Biochemist: A histidine on a helix of the target, L-iditol 2-dehydrogenase from Pseudomonadota, sits against a nanobody's CDR3 loop.

The target is MKLKHKVAIVTGAAGGIGLAVARRYLAEGARCLLVDLRLSPELQALAGGPDADNTALLAADIGKRDDIEHIVRAATERFGRVDILYNNAALFDLAPLLEASWDSYERLFAVNVKGMFFLMQVAARQMAAQGEGGKIINLSSQAGRRGEALVAHYCASKAAVISYTQSAALALAPHGINVNAIAPGVVDTPMWDQVDAQFARYEGLGPGEKKRRVGAAVPLGRMGRPEDLCGAAVFLASADADYITAQTLNVDGGNWMS

The starting nanobody is QVQLVESGGGLVQAGGSLRLSCAASGRTSRIDEFGWFRQAQGKEREFVATIEVSGGSTYYTNSVKGRFTISRDDATNTVYLQMNSLKPEDTAIYYCAAILARRFPGGKARLILYYWGQGTQVTVSS

Predicted complex (target, then binder):
């Protein structure tokens, strides 16, 4: 149990990578506040499972200022402290560059950049007041390391996460707070139904074809599974990462080297 | 403080039906949802179904969809799980849950609190 007695906040926890990390943090002995806009059946199952005493669920919108304050307050009221932030909530969208809209920009940046930053700030304030350090893991993407013609807003938002991770790591080092990011590659989640359909529309592909192509192109020969991100998520949250800060770790099957 | 008492469990042949009941008492006016969860021997407790008090919206795990129906009687604060077409893999202890949302001033964040019953055994013989 690498995270025994630690209190973690996990956003975007209702599915995909966030849910897998939530399960794994609980299995490593953490107490978790699990946050999403909607409380999925899978989240409800965790609240009724063997780790129920270590689980709290919060329906909250990371895109809303007051909800961000409430996330950290709920964790301290329920568990007494915050040790780990897994800053995972994100939105995806795509369009040809010449059709990329103001509304999509506002939605994506409100969650992926502004919400991510201010949640990190409020959690870090709590960690600094505790005086015992902390671990912050921000979820970027391979999209944050390179652009893609149909994915301009999303790619830019994930690049901003890398930049904020570096700046926060330097500013929070005097407080003993490590700040790192994970950049996943292509990961098989329910979001891929939407992603595949959007790519198919603009690239003239049949159903499921984009998903198959991107999976086949991964050097390790397959798309990642949400569980493939859990080792990195635990490592960066643990004492084994005490000398690692300002870094973005690629977990992508070899898709991108940087 | 909410108390939940389940009833209606028992032994049934595969393909049969059972109806579980859950009577809620105590501070029930703040309950937002009721739910049923189950735990098979040697496995984790898993979600089965929920029903919202306001509006009556229901939600089911995939393995029971079309076979199980959750319902509620407002007048008696009783929640039901109608289980049809039962299979041996449905064998488990079934737990009733009351789900409350604690709201924070100034925003729409909701902290979710669970109250649990003692459980009732359902055994489906092949």
């Amino acid at each position: 149990m690498k995270l025994k007695h630690k209190v973690a906040i996990v956003t975007g926890a209702a599915g995909g990578i966030g849910l897998a990390v939530a399960r794994r943090y609980l299995a490593e002995g953490a107490r978790c506040l699990l946050v999403d806009l909607r409380l999925s059946p899978e989240l409800q199952a965790l609240a009724g499972g063997p780790d129920a005493d270590n689980t709290a669920l919060l329906a909250a919108d990371i895109g809303k200022r007051d909800d961000i304050e409430h996330i950290v307050r709920a964790a301290t009221e329920r568990f007494g402290r915050v040790d780990i932030l897994y800053n995972n909530a994100a939105l995806f969208d795509l369009a040809p560059l010449l059709e990329a809209s103001w509304d999509s920009y506002e939605r994506l940046f409100a969650v992926n950049v502004k919400g991510m930053f201010f949640l990190m700030q409020v959690a870090a304030r709590q960690m600094a007041a505790q005086g015992e350090g902390g671990k912050i893991i921000n979820l970027s993407s391979q999209a944050g390391r390179r652009g893609e013609a149909l994915v301009a807003h999303y790619c830019a938002s994930k690049a901003a996460v890398i930049s904020y991770t570096q700046s926060a790591a330097l500013a929070l080092a005097p407080h003993g707070i490590n700040v790192n990011a994970i950049a996943p590659g292509v990961v098989d989640t329910p979001m891929w139904d939407q992603v595949d359909a959007q790519f198919a529309r603009y690239e003239g592909l049949g159903p499921g074809e984009k998903k198959r192509r991107v999976g086949a192109a991964v050097p390790l020969g397959r798309m990642g599974r949400p569980e493939d991100l859990c080792g990195a998520a635990v490592f960066l949250a643990s004492a084994d990462a005490d000398y690692i800060t300002a870094q973005t770790l690629n977990v992508d099957g070899g898709n991108w080297m940087s | 403080q909410v108390q939940l008492v389940e009833s209606g469990g028992g032994l049934v042949q595969a393909g049969g039906s059972l109806r579980l009941s859950c009577a809620a008492s105590g501070r029930t006016s703040r309950i937002d949802e009721f739910g049923w969860f189950r735990q098979a021997q040697g496995k984790e407790r898993e979600f089965v179904a929920t029903i919202e008090v306001s509006g009556g919206s229901t939600y089911y795990t995939n393995s029971v969809k079309g076979r199980f129906t959750i319902s509620r009687d407002d007048a008696t604060n009783t929640v039901y799980l109608q289980m049809n077409s039962l299979k041996p893999e449905d064998t488990a202890i079934y737990y009733c849950a009351a789900i409350l949302a604690r709201r924070f001033p100034g925003g729409k964040a909701r902290l979710i609190l669970y109250y649990w019953g003692q459980g009732t055994q359902v055994t489906v013989s092949s």

How do they meet?

Structural biologist: Numbering each chain sequentially, CDR3 lies across target His70 and Asp67 and pairs with the strand bearing Leu57 and Ala59. The framework covers target Pro41, Gln44 and Gly48. All structures and outcomes here are computed, not measured.

Biochemist: Take histidine in place of Tyr59 with tryptophan in place of Gly106. Tyr59, in CDR2, has no steady contact; Gly106 grazes target Asp66 and His70. Could these tighten the predicted hold?

Structural biologist: No, it is far looser, with no reliable pose. Tryptophan may crowd the loop, but either mutation could be responsible.

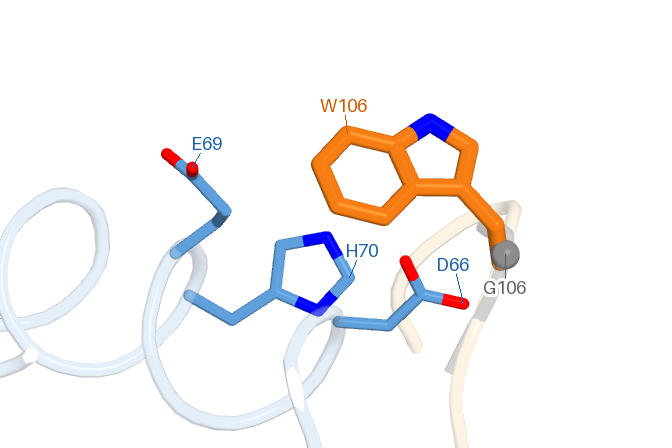
Tryptophan in place of Gly106 near target Asp66, Glu69 and His70, with the old residue gray, the new orange and the target blue. Throughout, dashed lines are the polar contacts of just the one model drawn; a bond that most other predictions lack is treated as absent in the text.

Biochemist: Next, arginine in place of Gly106 and serine in place of Lys108, whose backbone hydrogen-bonds to target Asp67. True or false: predicted affinity rises.

Structural biologist: True, and this becomes the template, the design we build on. Arg106 forms a salt bridge with target Asp66 and a backbone bond to His70, which binder Pro105 loses. Ser108 adds side-chain hydrogen bonds to target Lys64 and Asp67. Both plausibly suit this charged patch.

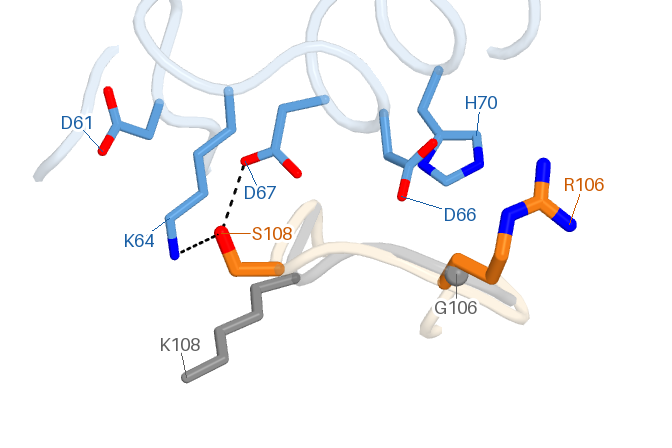
Serine in place of Lys108 and arginine in place of Gly106, near target Lys64, Asp66, Asp67 and His70.

Biochemist: Consider asparagine in place of both Ser108, with those bonds, and Leu111, which rests on target Leu58. Is predicted binding better, worse or the same?

Structural biologist: Worse. Asn108 keeps only the backbone bond, Asn111 hardly reaches the target, and binder Arg102 loses its salt bridge to target Glu77. Weaker polar and hydrophobic fits could both contribute.

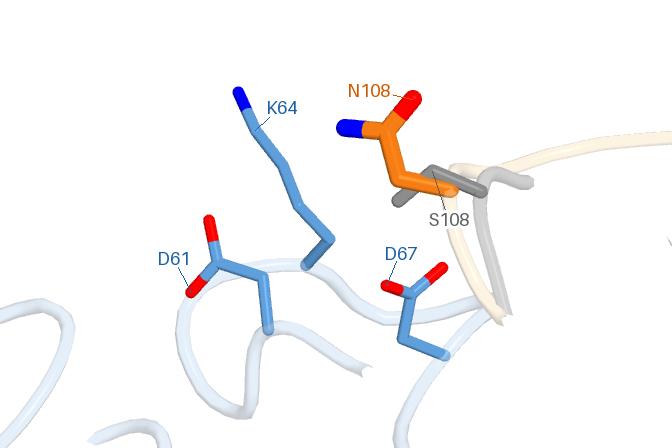
Asparagine in place of Ser108, near target Asp61, Lys64 and Asp67.

Biochemist: Now glutamine in place of Phe104, tyrosine in place of Arg106 and histidine in place of Ser108. Phe104 lies against target His70 and Arg73; the others hold the charged patch. Is the mutant predicted to bind more tightly?

Structural biologist: No, far less tightly, and no convincing pose emerges. Three contacting side chains change together, so none can be singled out.

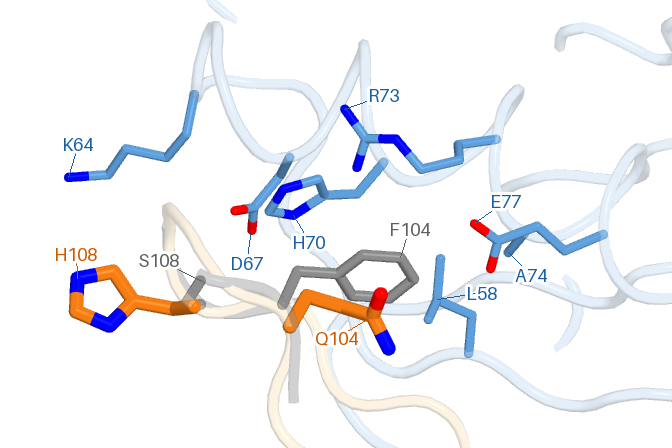
Glutamine in place of Phe104 and histidine in place of Ser108, near target Lys64, Asp67, His70 and Arg73.

Biochemist: How does predicted binding shift with just leucine in place of Phe104, that neighbor of target His70 and Arg73?

Structural biologist: Upward, giving a new template. Leu104 keeps the His70 contact and binder Pro105 regains its backbone bond there, although packing on target Arg73 and the bridge to Glu77 go. A smaller hydrophobic side chain may let the loop settle better.

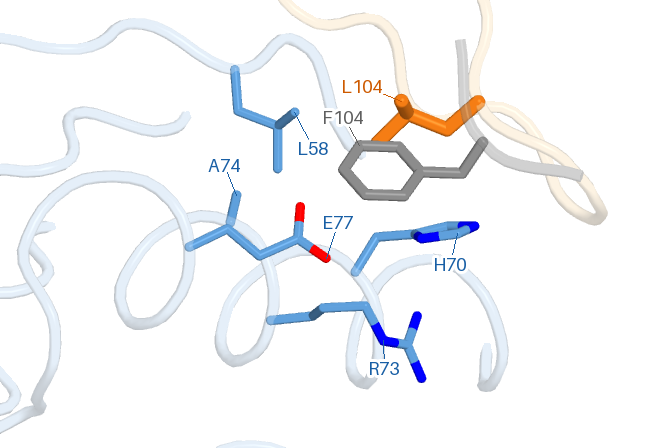
Leucine in place of Phe104, near target Leu58, His70 and Arg73.

Biochemist: Does valine in place of Ile31, a CDR1 residue without steady contact, reduce the predicted hold?

Structural biologist: No, it is about the same, so the template stays. Valine also makes no lasting contact, presumably being too distant to matter.

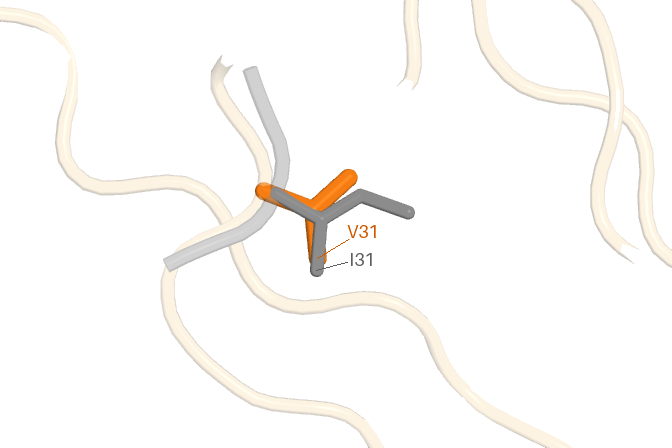
Valine in place of Ile31, with no target residue close enough to draw.

Biochemist: Take valine in place of Gly107 and phenylalanine in place of Tyr114. Gly107 brushes target Asp66 and Asp67; Tyr114 hydrogen-bonds to target Gln44 and lies against it, Ala47 and Leu57. Could the modelled hold tighten?

Structural biologist: No, it loosens greatly, leaving no dependable pose. Glycine may permit a bend that valine resists, though the tyrosine's hydroxyl disappears too.

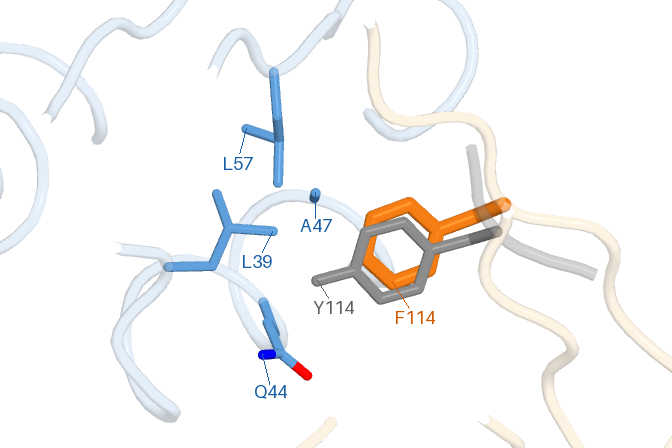
Phenylalanine in place of Tyr114, near target Gln44, Ala47 and Leu57.

Biochemist: True or false: expected affinity rises with phenylalanine in place of Ser29 and leucine in place of Arg110. Ser29, in CDR1, has no steady contact; Arg110 touches target Ala59 and pairs with its backbone.

Structural biologist: False; it falls sharply, without a credible pose. The contacts don't explain this, since backbone pairing needs no arginine.

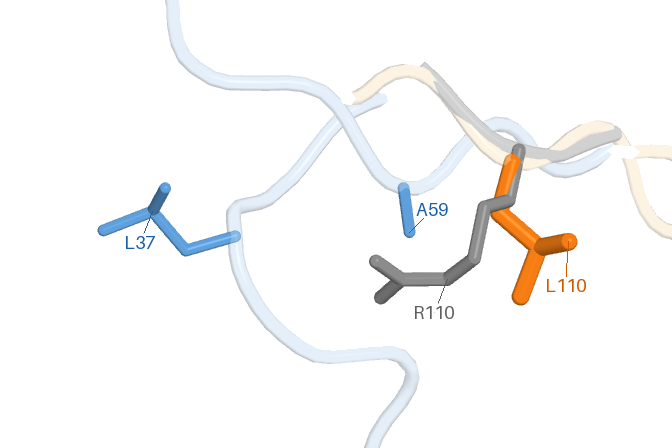
Leucine in place of Arg110, near target Leu37 and Ala59.

Biochemist: What about leucine in place of Ala109 and lysine in place of Arg110, the partner of target Ala59? Ala109 nestles against target Asp67 and His70, its backbone bonding to Asp67. Better, worse or the same?

Structural biologist: Far worse in prediction, with no reliable pose. Lysine keeps the charge, so I suspect leucine overfills alanine's space, but neither is tested alone.

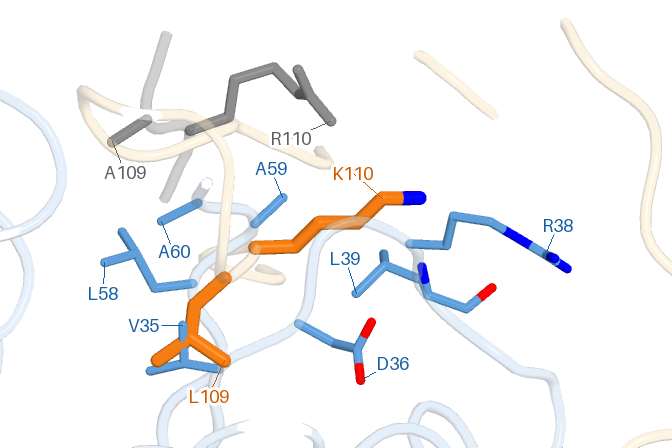
Leucine in place of Ala109 and lysine in place of Arg110, laid onto the earlier pose near target Leu39, Leu58 and Ala59.

Biochemist: Now leucine in place of Arg110, opposite target Ala59, with isoleucine in place of Tyr114, over target Gln44, Ala47 and Leu57. Is tighter binding predicted?

Structural biologist: Yes, tighter, and this becomes the template. Leu110 keeps the backbone pairing. Ile114 packs only on target Gln44, while binder Trp116 gains packing and a hydrogen bond at target Ala47, perhaps using room the tyrosine vacates. Leucine is evidently tolerable here, so its earlier setback may reflect Phe29 or the combination.

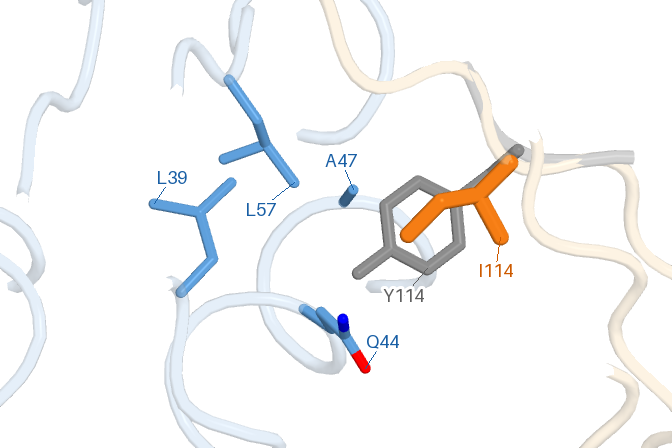
Isoleucine in place of Tyr114, near target Gln44, Ala47 and Leu57.

Biochemist: How does computed binding shift with asparagine in place of Leu104, on target His70, and aspartate in place of Ser108, bonded to target Lys64 and Asp67?

Structural biologist: Steeply downward, and no pose is convincing. Aspartate may be repelled by target Asp61 and Asp67, while asparagine gives up a hydrophobic surface.

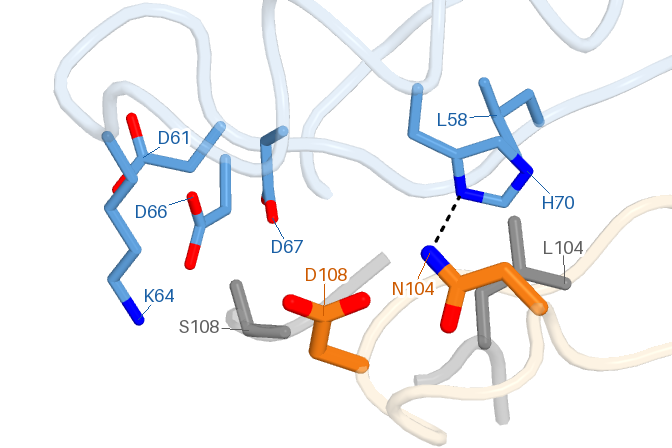
Aspartate in place of Ser108 and asparagine in place of Leu104, near target Asp61, Lys64, Asp67 and His70.

Biochemist: Ile99 skims target Gln44, and Ser108 still bonds to target Lys64 and Asp67. Do histidine in place of Ile99 and tyrosine in place of Ser108 reduce the predicted hold?

Structural biologist: Yes, greatly. His99 likewise skims Gln44. Tyr108 leans on Lys64 and keeps the backbone bond but loses serine's side-chain bonds, a plausible though unisolated cause.

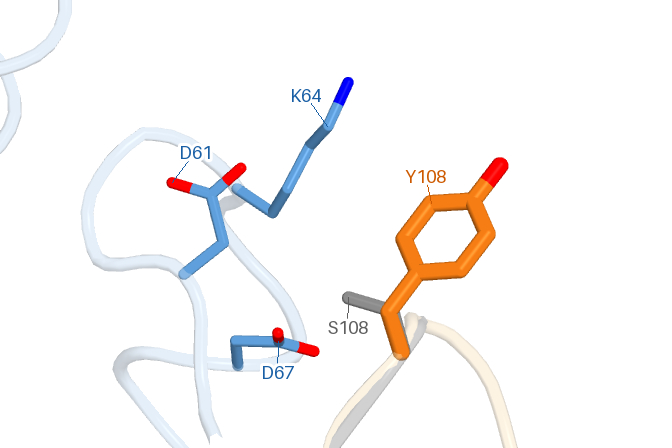
Tyrosine in place of Ser108, near target Asp61, Lys64 and Asp67.

Biochemist: Consider lysine in place of Arg106 and tyrosine in place of Ile114. Arg106 now packs against target Asp66, its backbone bonding to His70; Ile114 touches target Gln44. Could the predicted hold tighten?

Structural biologist: No, it is much looser, with no trustworthy pose. Earlier templates accommodate Tyr114, so lysine may be a poor substitute for arginine's broad, flat tip, or tyrosine may suit Leu110 badly.

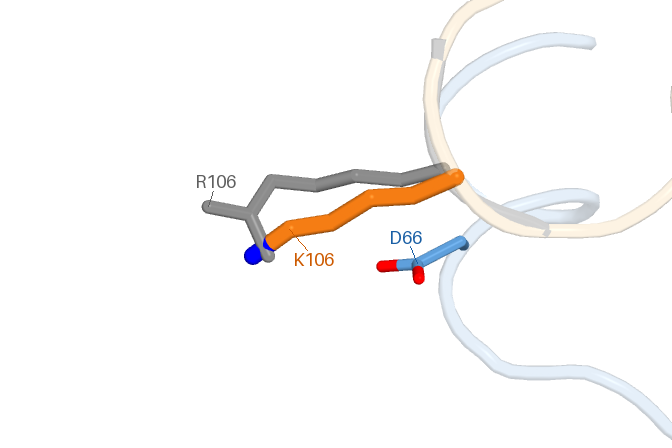
Lysine in place of Arg106, near target Asp66.

Biochemist: Next, valine in place of Leu100, leucine in place of Ile112 and threonine in place of Leu113. Only Ile112 has steady contacts, touching target Leu39 and Leu57 and pairing with Leu57's backbone. True or false: predicted affinity rises.

Structural biologist: True, and all three enter the template. Leu112 keeps the pairing and Leu39 contact, but packs on target Gln44 instead of Leu57, while binder Trp116 loses its hydrogen bond. Val100 and Thr113 have no steady contact. Leucine's branching may fit better, but the credit can't be divided.

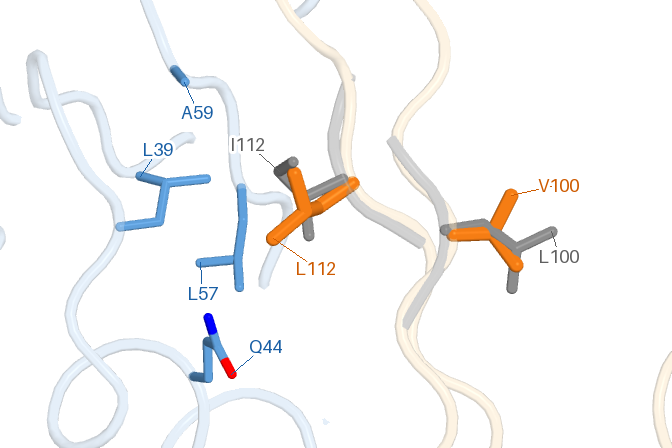
Leucine in place of Ile112 and valine in place of Leu100, with target Leu39, Gln44, Leu57 and Ala59.

Biochemist: Take isoleucine in place of Tyr59, now grazing target Pro41, and methionine in place of Ile114, on target Gln44. Is predicted binding better, worse or the same?

Structural biologist: About the same, so the template stays. Ile59 has no steady contact, Met114 also reaches target Leu57, and binder Phe47 picks up target Glu42. The extra packing apparently brings no net gain.

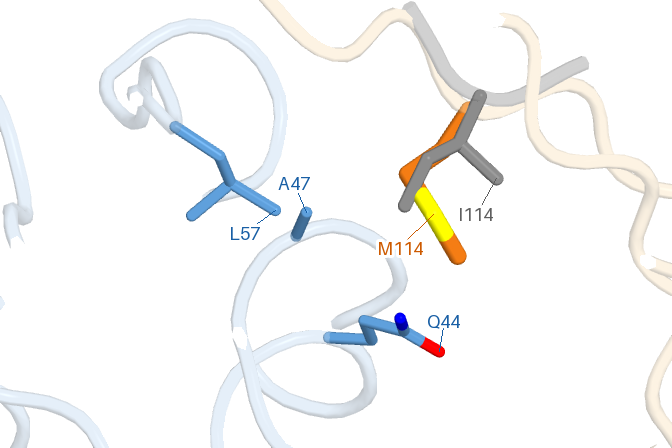
Methionine in place of Ile114, near target Gln44, Ala47 and Leu57.

Biochemist: Which design is best overall?

Structural biologist: The current template, carrying Val100, Leu104, Arg106, Ser108, Leu110, Leu112, Thr113 and Ile114. Its interface is confidently modelled, and its predicted binding far exceeds the start's.

Its sequence is QVQLVESGGGLVQAGGSLRLSCAASGRTSRIDEFGWFRQAQGKEREFVATIEVSGGSTYYTNSVKGRFTISRDDATNTVYLQMNSLKPEDTAIYYCAAIVARRLPRGSALLLTIYWGQGTQVTVSS

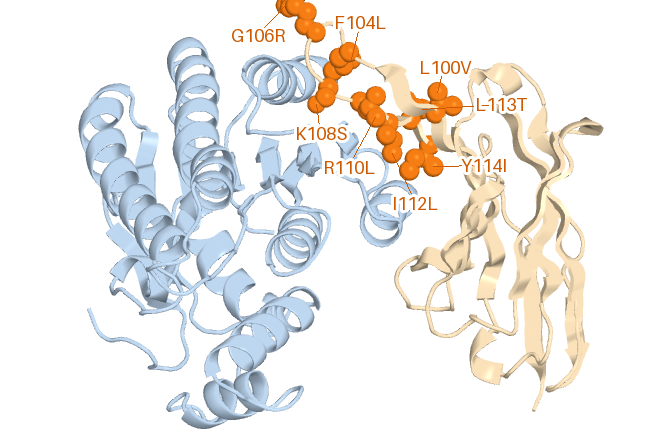
The final complex, target pale blue and binder pale orange, with side chains that differ from the start as orange spheres.

Biochemist: So what does this target want?

Structural biologist: The predictions favor a CDR3 that fits closely around target Lys64, Asp66, Asp67 and His70: leucine at 104, arginine at 106, a small hydroxyl at 108, and probably glycine and alanine kept at 107 and 109. Leu110 and Leu112 pair through their backbones with target Ala59 and Leu57, hydrophobic Leu111 covers target Leu58, and an aliphatic residue at 114 meets target Gln44. Framework Phe37, Arg45, Phe47 and Trp116 cover the target helix from Pro41 to Gly48, while binder Glu44 forms a salt bridge with target Arg23.

The predictions argue against polar replacements at 104 or 111, aromatics at 106, larger or acidic residues at 108, and bulk at 107 or 109, though each warning comes from combined mutations.